The target was a protein from Austwickia, annotated as a member of the polyketide cyclase / dehydrase and lipid transport family. Its binding site combined a stretch of β-sheet with neighboring loops and short helical segments.

Target sequence: MIDETFIDAPPHRLAALFRDPRNVANAWPHVQATVTRDRGVQGAVWSVSGAMTGEFEVWIEPYWDGAIVHHYVRASTAQRPAPLERAHVRRWKRFVTAVKDTLEPPRRSWSFEGGQSERPLIEPE

Starting binder, an 86-residue minibinder with four helices: SEEEYAEELLRALERMIKDFEERGLDSPLVISSYNNAVGAYEALREKNDLEEVIMQLKELIDNFSGSKQVREAMDLAEELWKERNR

Backbone model:
């Protein structure tokens, strides 16, 4: 497992988004990915080839009012593994964070959080 | 009042802890967040240490930002903090 991210969104919206071939291509531009197991709202498994060869998995675990999105990599590479793994993790986290930002309401801030521009009871437009 | 916010915060944390336990502690994200919730609960109940409560909640919100349960606990901690720093 390489990442777990909580997203306050319905699991079926997440499943549809992660399984859209365009979103998959954006998330994993360094491999060709083909769905080998469709788990519906629980996610999918892909066979991948290119910079890495093997399997990628996304598991969507319903949790509270949203879901935990798990990402697993069971793959090998002819390249140097450590730099490639770091780049994949960073790209995945950037992608899943963008999904979270798109689907969730703006995060409020609290008075005891640091920062010069604290306006805890006044929301910007 | 301070006492009311502290009691509400304890109840919110207790419910969150029970929800974690009922679903199972089987992933690093859940385990870390559970420990933060327990740490906050114990800090408030046993030590009345709001600084430690806030520290634990800051880590919890980093893991579960967007969650209603964590937002509720943060809101209550903010109200308690305001009462103590009026």
């Amino acid at each position: 497992m390489i990442d777990e991210t909580f997203i306050d969104a319905p699991p079926h919206r997440l499943a549809a988004l992660f399984r859209d071939p365009r979103n998959v291509a954006n998330a994993w531009p360094h491999v060709q990915a083909t769905v080998t197991r469709d788990r519906g709202v629980q996610g999918a498994v892909w066979s991948v080839s290119g910079a890495m060869t093997g399997e990628f998995e996304v598991w969507i675990e319903p949790y509270w009012d949203g879901a935990i999105v798990h990402h697993y990599v069971r793959a090998s590479t002819a390249q140097r593994p450590a730099p490639l793994e770091r780049a994949h993790v960073r790209r995945w986290k950037r992608f899943v964070t963008a999904v979270k930002d798109t689907l969730e309401p703006p995060r409020r801030s609290w008075s005891f959080e640091g920062g010069q521009s604290e306006r805890p009871l006044i929301e910007p437009e | 009042s301070e006492e009311e916010y502290a009691e509400e915060l304890l109840r919110a944390l207790e419910r969150m802890i029970k929800d974690f336990e009922e679903r199972g502690l089987d992933s690093p994200l859940v385990i870390s967040s559970y420990n933060n919730a327990v740490g906050a609960y114990e800090a408030l109940r046993e030590k009345n240490d709001l600084e430690e409560v806030i520290m634990q909640l800051k880590e919890l919100i980093d893991n579960f930002s967007g969650s209603k349960q964590v937002r509720e606990a943060m809101d209550l901690a903010e109200e308690l903090w305001k009462e103590r720093n009026r």

The site offered two aromatic patches. Target F6, Y63 and W64 met binder helices 1 and 2 and the region around binder F64, while target W110 and F112 lay against helices 3 and 4. Around them, target E4, D8, K100 and R108 supplied hydrogen bonds and salt bridges. All complexes here were modeled, and the binding outcomes were predictions drawn from them, not measurements. Every substitution was in the binder, and each design was built on and compared with the reference, meaning the best design so far.

## Design 1

Compared with the starting reference, R23→F + D75→Y + A77→D gave much looser predicted binding. Binder R23 had rested on target Y63, and D75 had bonded to target R108 and W110. The variant could not be placed reliably. Losing that salt bridge and putting a carboxylate beside target F112 were both plausible costs.

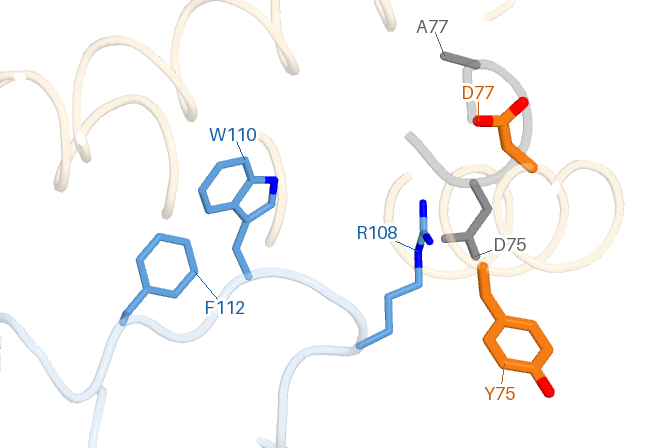
D75→Y and A77→D near target R108, W110 and F112, with old side chains in gray, new ones in orange and target residues in blue. Throughout, dashed lines are the polar contacts of just the one model drawn; only those that persist from model to model count as bonds in the text.

## Design 2

Predicted affinity for the R23→S + G66→K + S67→V + K68→H variant fell sharply. Binder S67 had fitted against target F6 and W64, and K68 against target D65. No trustworthy complex emerged, but replacing a flexible glycine and adding a branched valine may have strained the binder loop.

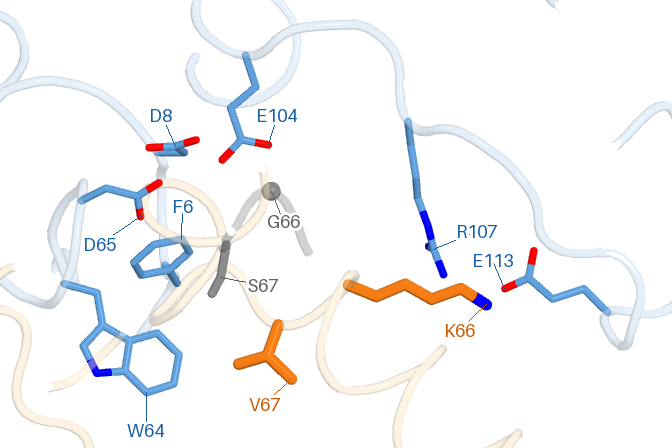
G66→K and S67→V, overlaid on the earlier pose, near target F6, W64 and D65.

## Design 3

For F20→L + S27→E + I54→Y + F64→K, the direction of predicted binding was steeply downward. Binder F20 and F64 had both lain against target Y63 and W64. The new arrangement was uncertain, though exchanging two rings for a leucine and a charged lysine probably suited this aromatic patch poorly.

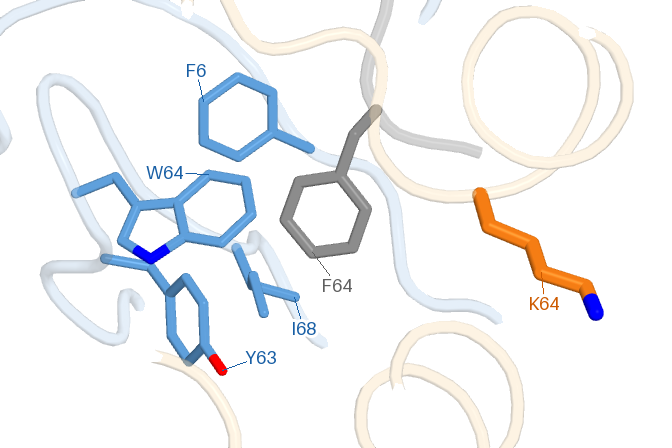
F64→K, overlaid on the earlier pose, among target F6, Y63, W64 and I68.

## Design 4

L29→F + N63→D + Q69→R was predicted to bind far more loosely than the reference. Binder L29 had touched target E4 and I68, and Q69 had leaned on target W64. Larger side chains may have crowded these spots, but the model gave no dependable placement to check.

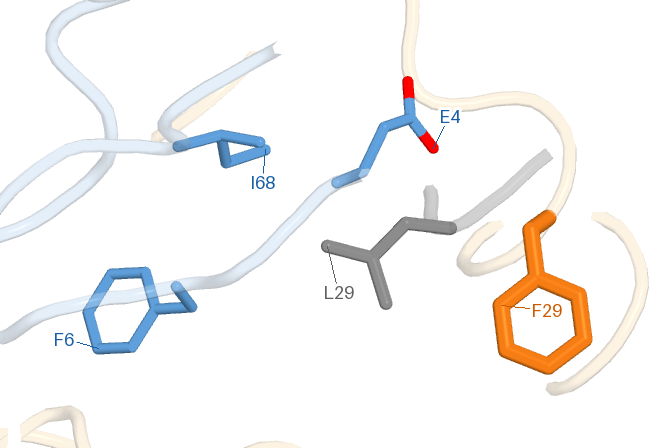
L29→F, overlaid on the earlier pose, beside target E4, F6 and I68.

## Design 5

Computed affinity for G66→R + K68→P + Q69→R + W81→R dropped a long way. Binder W81 had covered target S111 and F112, while the other substitutions fell near target W64 and D65. With no convincing complex to inspect, the lost ring, added positive charge and altered backbone flexibility all remained possible causes.

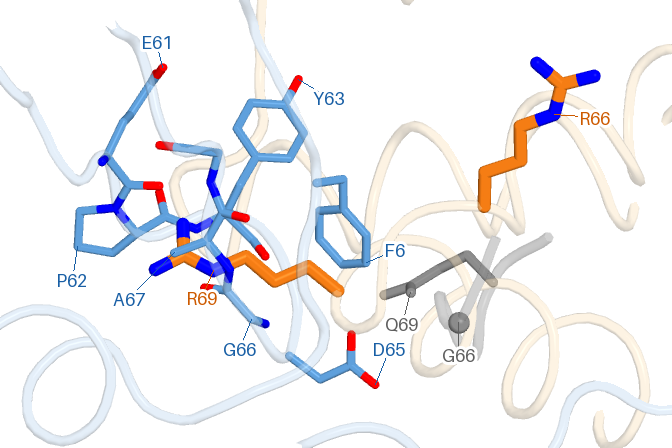
G66→R and Q69→R, overlaid on the earlier pose, near target F6, Y63 and D65.

## Design 6

With R23→E + I54→R + F64→Y + S65→G, modeled binding moved strongly downward. The binder shifted, so that its residue 54 met target W64 instead of F112. Binder E23 and Y64 found no lasting partners, and G65 lacked the serine's hydrogen bond to target K100. Unchanged binder M16, S27 and I61 also lost contacts, suggesting a disturbance across both patches.

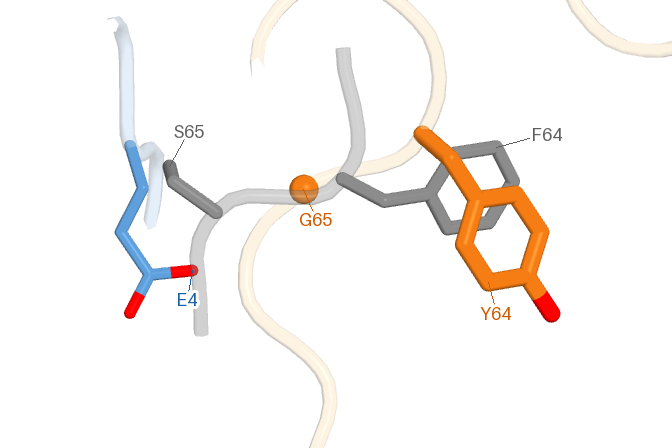
F64→Y and S65→G near target E4, with the old binder overlaid on the new pose.

## Design 7

Against the reference, F20→L + R23→L + V70→L produced much looser modeled binding. Binder F20 had contacted target Y63 and W64, whereas L20 made only a backbone hydrogen bond to Y63. Binder L23 lay against target Y63 and I68, and L70 made no stable contact. Leucine kept position 20 hydrophobic but perhaps could not replace a broad aromatic face.

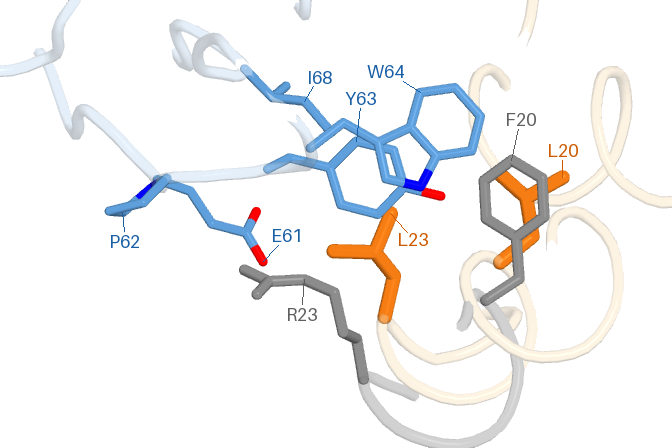
R23→L and F20→L near target Y63, W64 and I68.

## Design 8

Predicted affinity for S27→D + V30→L + I61→E went up, and this design became the reference. Binder E61 still lay on target W110, as glutamate's methylene groups allow, and binder D19 gained a backbone hydrogen bond to target Y63. Yet D27 exchanged a hydrogen bond for a like-charge approach to target E4, and L30 only grazed target Y63 and I68. The contacts did not clearly explain the gain.

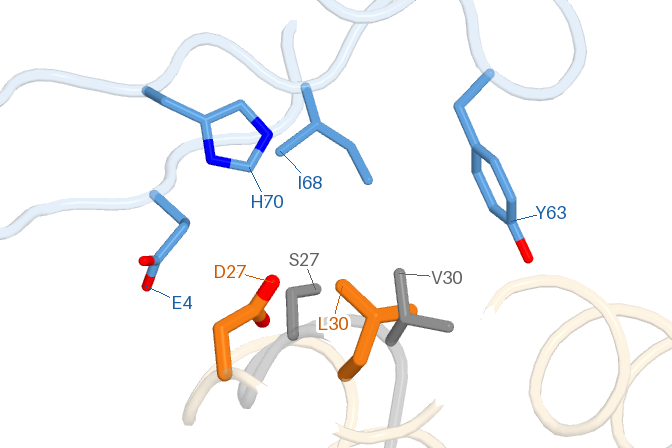
S27→D and V30→L near target E4, Y63 and I68.

## Design 9

K58→N + F64→V + D75→F sent predicted binding sharply downward. Binder residue 58 moved from target F112 to W110, and the smaller V64 kept target F6 and W64 but no longer reached Y63. Binder F75 could not form aspartate's salt bridge with target R108. Both patches were probably less well served.

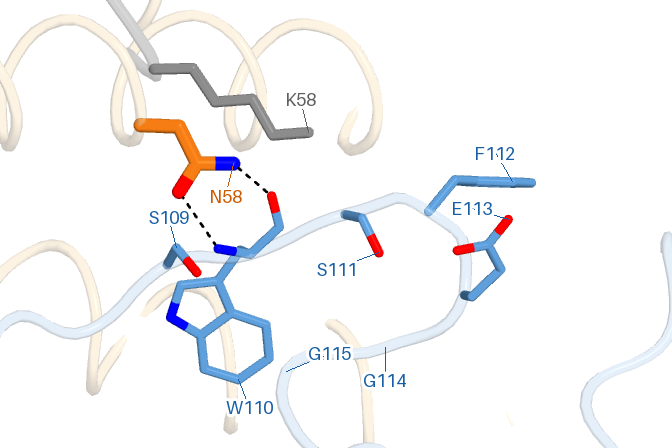
K58→N near target W110, F112 and E113.

## Design 10

Relative to the reference, R23→V + N63→Y was predicted to loosen binding greatly. Binder V23 still touched target Y63 but gave up arginine's salt bridge with target E61. The new binder tyrosine hydrogen-bonded to the backbone of target E4, while binder F20 and L29 lost packing. Those losses apparently outweighed the polar contacts gained here and elsewhere.

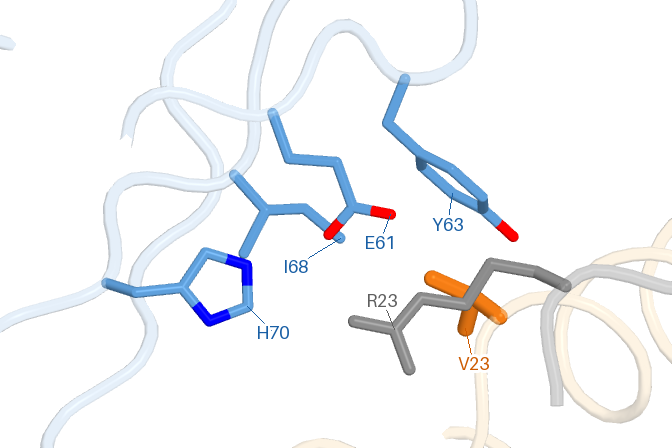
R23→V near target E61 and Y63.

## Design 11

Expected affinity for E61→W + F64→R + M74→G fell steeply. Binder F64 had sat among target F6, Y63 and W64, and M74 had spanned target W110 and F112. No reliable complex was obtained. A charge in one patch and a missing side chain in the other were likely liabilities, and glycine also tends to weaken helices.

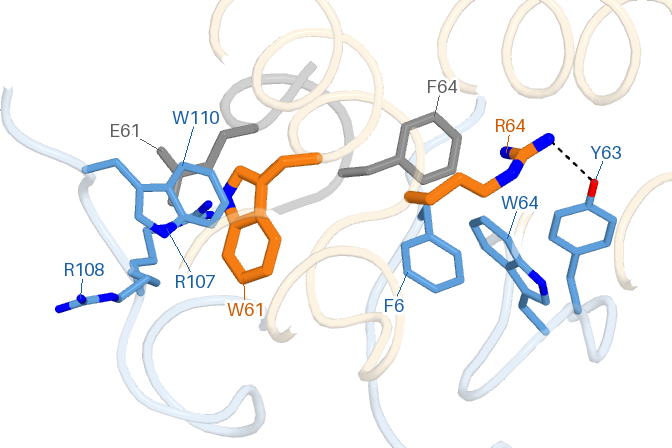
F64→R and E61→W near target F6, Y63, W64 and W110.

## Design 12

For D19→L + L29→Y + D75→F + W81→Y, the computed trend in binding was far downward. Binder Y29 added contact with target T5 and a hydrogen bond to the backbone of target F6. However, binder L19 lost the hydrogen bond to target W64, F75 the salt bridge to target R108, and Y81 the contact with target S111. Added hydrophobic bulk seemed a poor exchange for well-paired carboxylates.

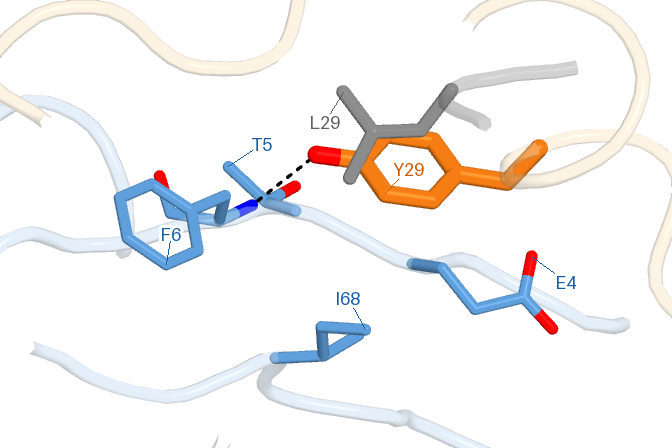
L29→Y against target E4, T5, F6 and I68.

## Design 13

I54→F + N63→F + S65→K gave far looser computed binding than the reference. Binder F54 stayed on target F112, and K65 traded hydrogen bonds with target K100 and E104 for a salt bridge with target D101. Binder F63 reached target E4 and T5, while binder F20 and L29 lost the same packing as in design 10. The repetition suggested that a ring at binder position 63 displaced useful contacts.

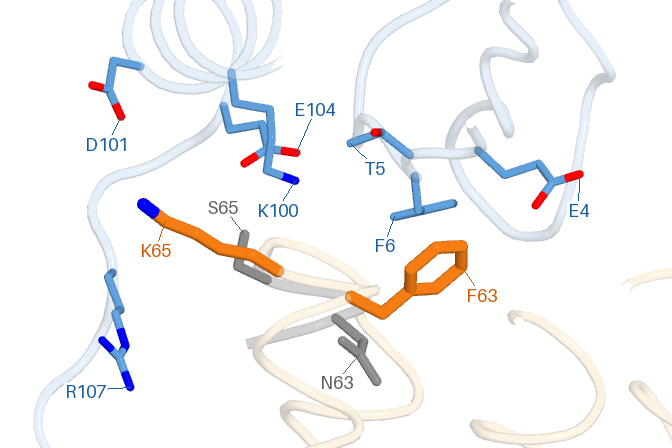
S65→K and N63→F near target E4, T5, K100, D101 and E104.

## Design 14

Predicted affinity for M16→I + D27→S + Q56→A + R71→E rose, making this the new reference. Restoring binder S27 replaced the like-charge approach to target E4 with a hydrogen bond. Reversing the charge at binder position 71 moved its salt bridge from target D8 to R108 and added packing on target W110. Binder E61 also paired with target R107, although binder E78 lost its bridge to R108.

Binder I16 kept the contact with target W64, and position 56 stayed out of steady contact. Better charge matching was a reasonable explanation, but no substitution was tested alone.

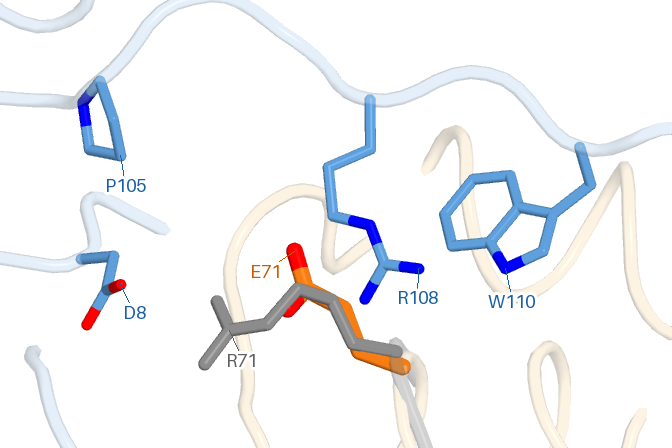
R71→E near target D8, R108 and W110.

## Design 15

With F20→L + R23→H + K82→L, predicted binding went downward. Binder L20 retained both aromatic partners this time, and L82 merely brushed target S111, as lysine had. Binder H23 hydrogen-bonded to target E61 where arginine had formed a salt bridge. That probably weaker pairing may have contributed, along with contacts lost at target E4 and W110.

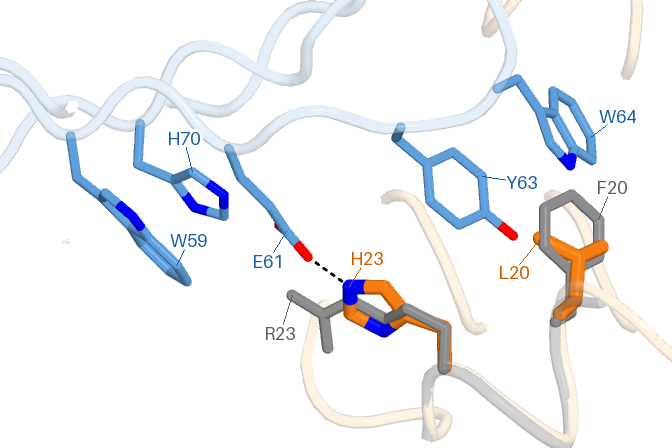
R23→H and F20→L near target E61, Y63 and W64.

## Design 16

P28→F + K68→Y produced modeled binding roughly equivalent to that of the reference, which was kept. Binder F28 lost proline's contact with target M1, while Y68 preserved the backbone hydrogen bond to target D65, an interaction that needs no particular side chain. Hydrogen bonds to target E4 and K100 disappeared without an evident cost.

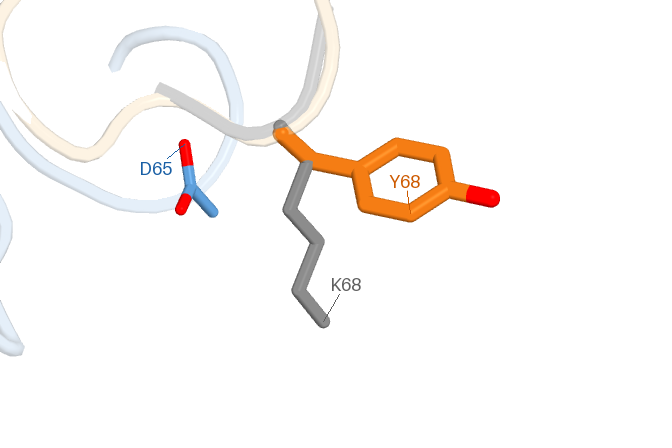
K68→Y beside target D65.

## Design 17

Computed affinity for I16→M + K58→M + K68→S + Q69→P stayed about the same, and the substitutions were not carried forward. Binder M16 and P69 both remained against target W64, and S68 hydrogen-bonded to target D65. Binder M58 left target F112 and E113 for L121. Contacts were largely preserved or exchanged, which may explain the even result.

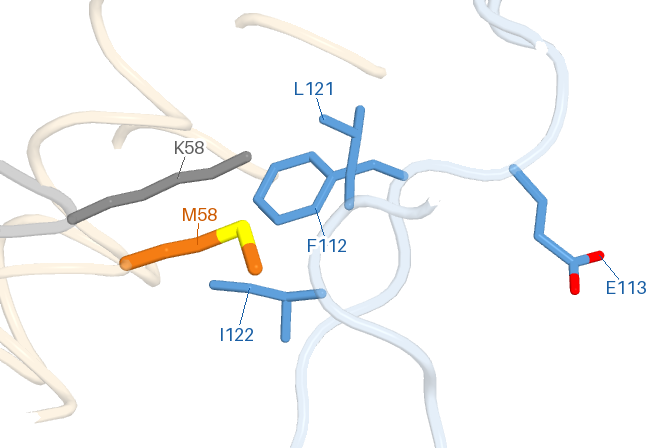
K58→M near target F112, E113 and L121.

## Design 18

For L30→V + V53→T, the direction of predicted binding was upward, and the pair entered the reference. Binder residue 30 only skimmed target I68 before and after, and residue 53 had no steady partner in either form. Elsewhere, binder S65 gained a backbone hydrogen bond to target K100 and E71 settled against target R108, while packing on target M1 and I68 was lost. An indirect adjustment was possible, since the substituted residues' own contacts offered no explanation.

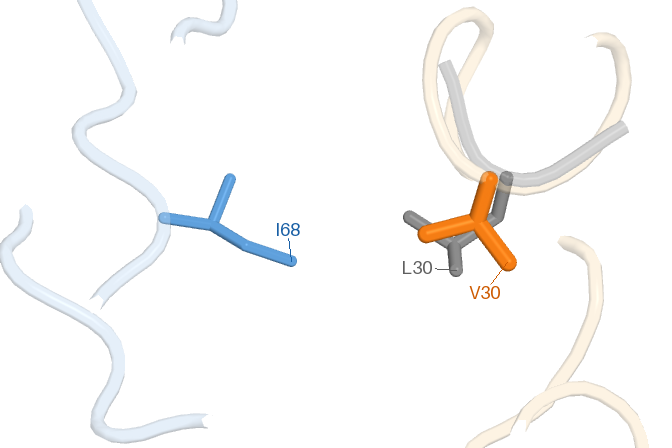
L30→V beside target I68.

## Design 19

Compared with the reference, L29→K + K58→R + A77→K yielded much looser predicted binding. Binder K29 kept leucine's contacts with target E4 without forming a salt bridge. Binder positions 58, 74 and 77 all stopped packing against target F112, whose backbone instead took hydrogen bonds from binder K77 and E78. Uncovering that ring was a likely cost.

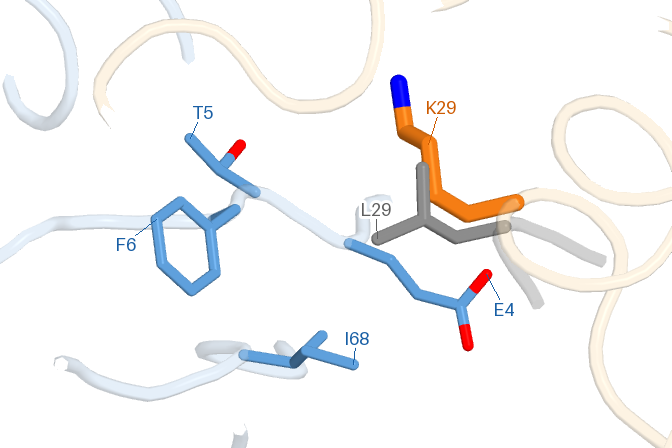
L29→K near target E4, T5, F6 and I68.

## What the target wanted

Design 18 was the best overall, with a confidently modeled interface and far better predicted binding than the start. It carried M16→I + V53→T + Q56→A + I61→E + R71→E, positions 27 and 30 having returned to their original residues.

Final binder: SEEEYAEELLRALERIIKDFEERGLDSPLVISSYNNAVGAYEALREKNDLEETIMALKELEDNFSGSKQVEEAMDLAEELWKERNR

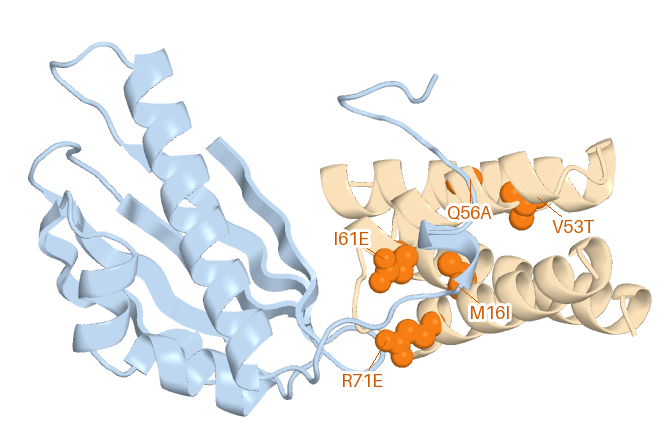
The final complex, with the target in pale blue, the binder in pale orange and side chains that differ from the start as orange spheres.

The predictions favored nonpolar cover on both aromatic patches. Binder I16 and the rings of F20 and F64 served the patch formed by target F6, Y63 and W64. Binder I54, M74, the small A77, W81 and the long chain of K58 served target W110 and F112.

Around these patches, they favored matched polar groups. Binder R23 paired with target E61, acidic binder E61 and D62 with target R107, and binder E71 and D75 with target R108. Binder D19 and E78 hydrogen-bonded to target W64 and S111, and small serines at binder positions 27 and 65 to target E4 and K100. Binder position 68 appeared more tolerant, and position 16 accepted methionine or isoleucine.

Because substitutions always came in groups, the warnings were inferences. Predicted binding fell in every design that replaced binder F20, R23, L29, I54, F64, S65 or D75, put a ring at position 63, or put a charge at position 77. Above all, the predictions argued against gaining a new hydrogen bond at the expense of packing on the target's aromatic rings.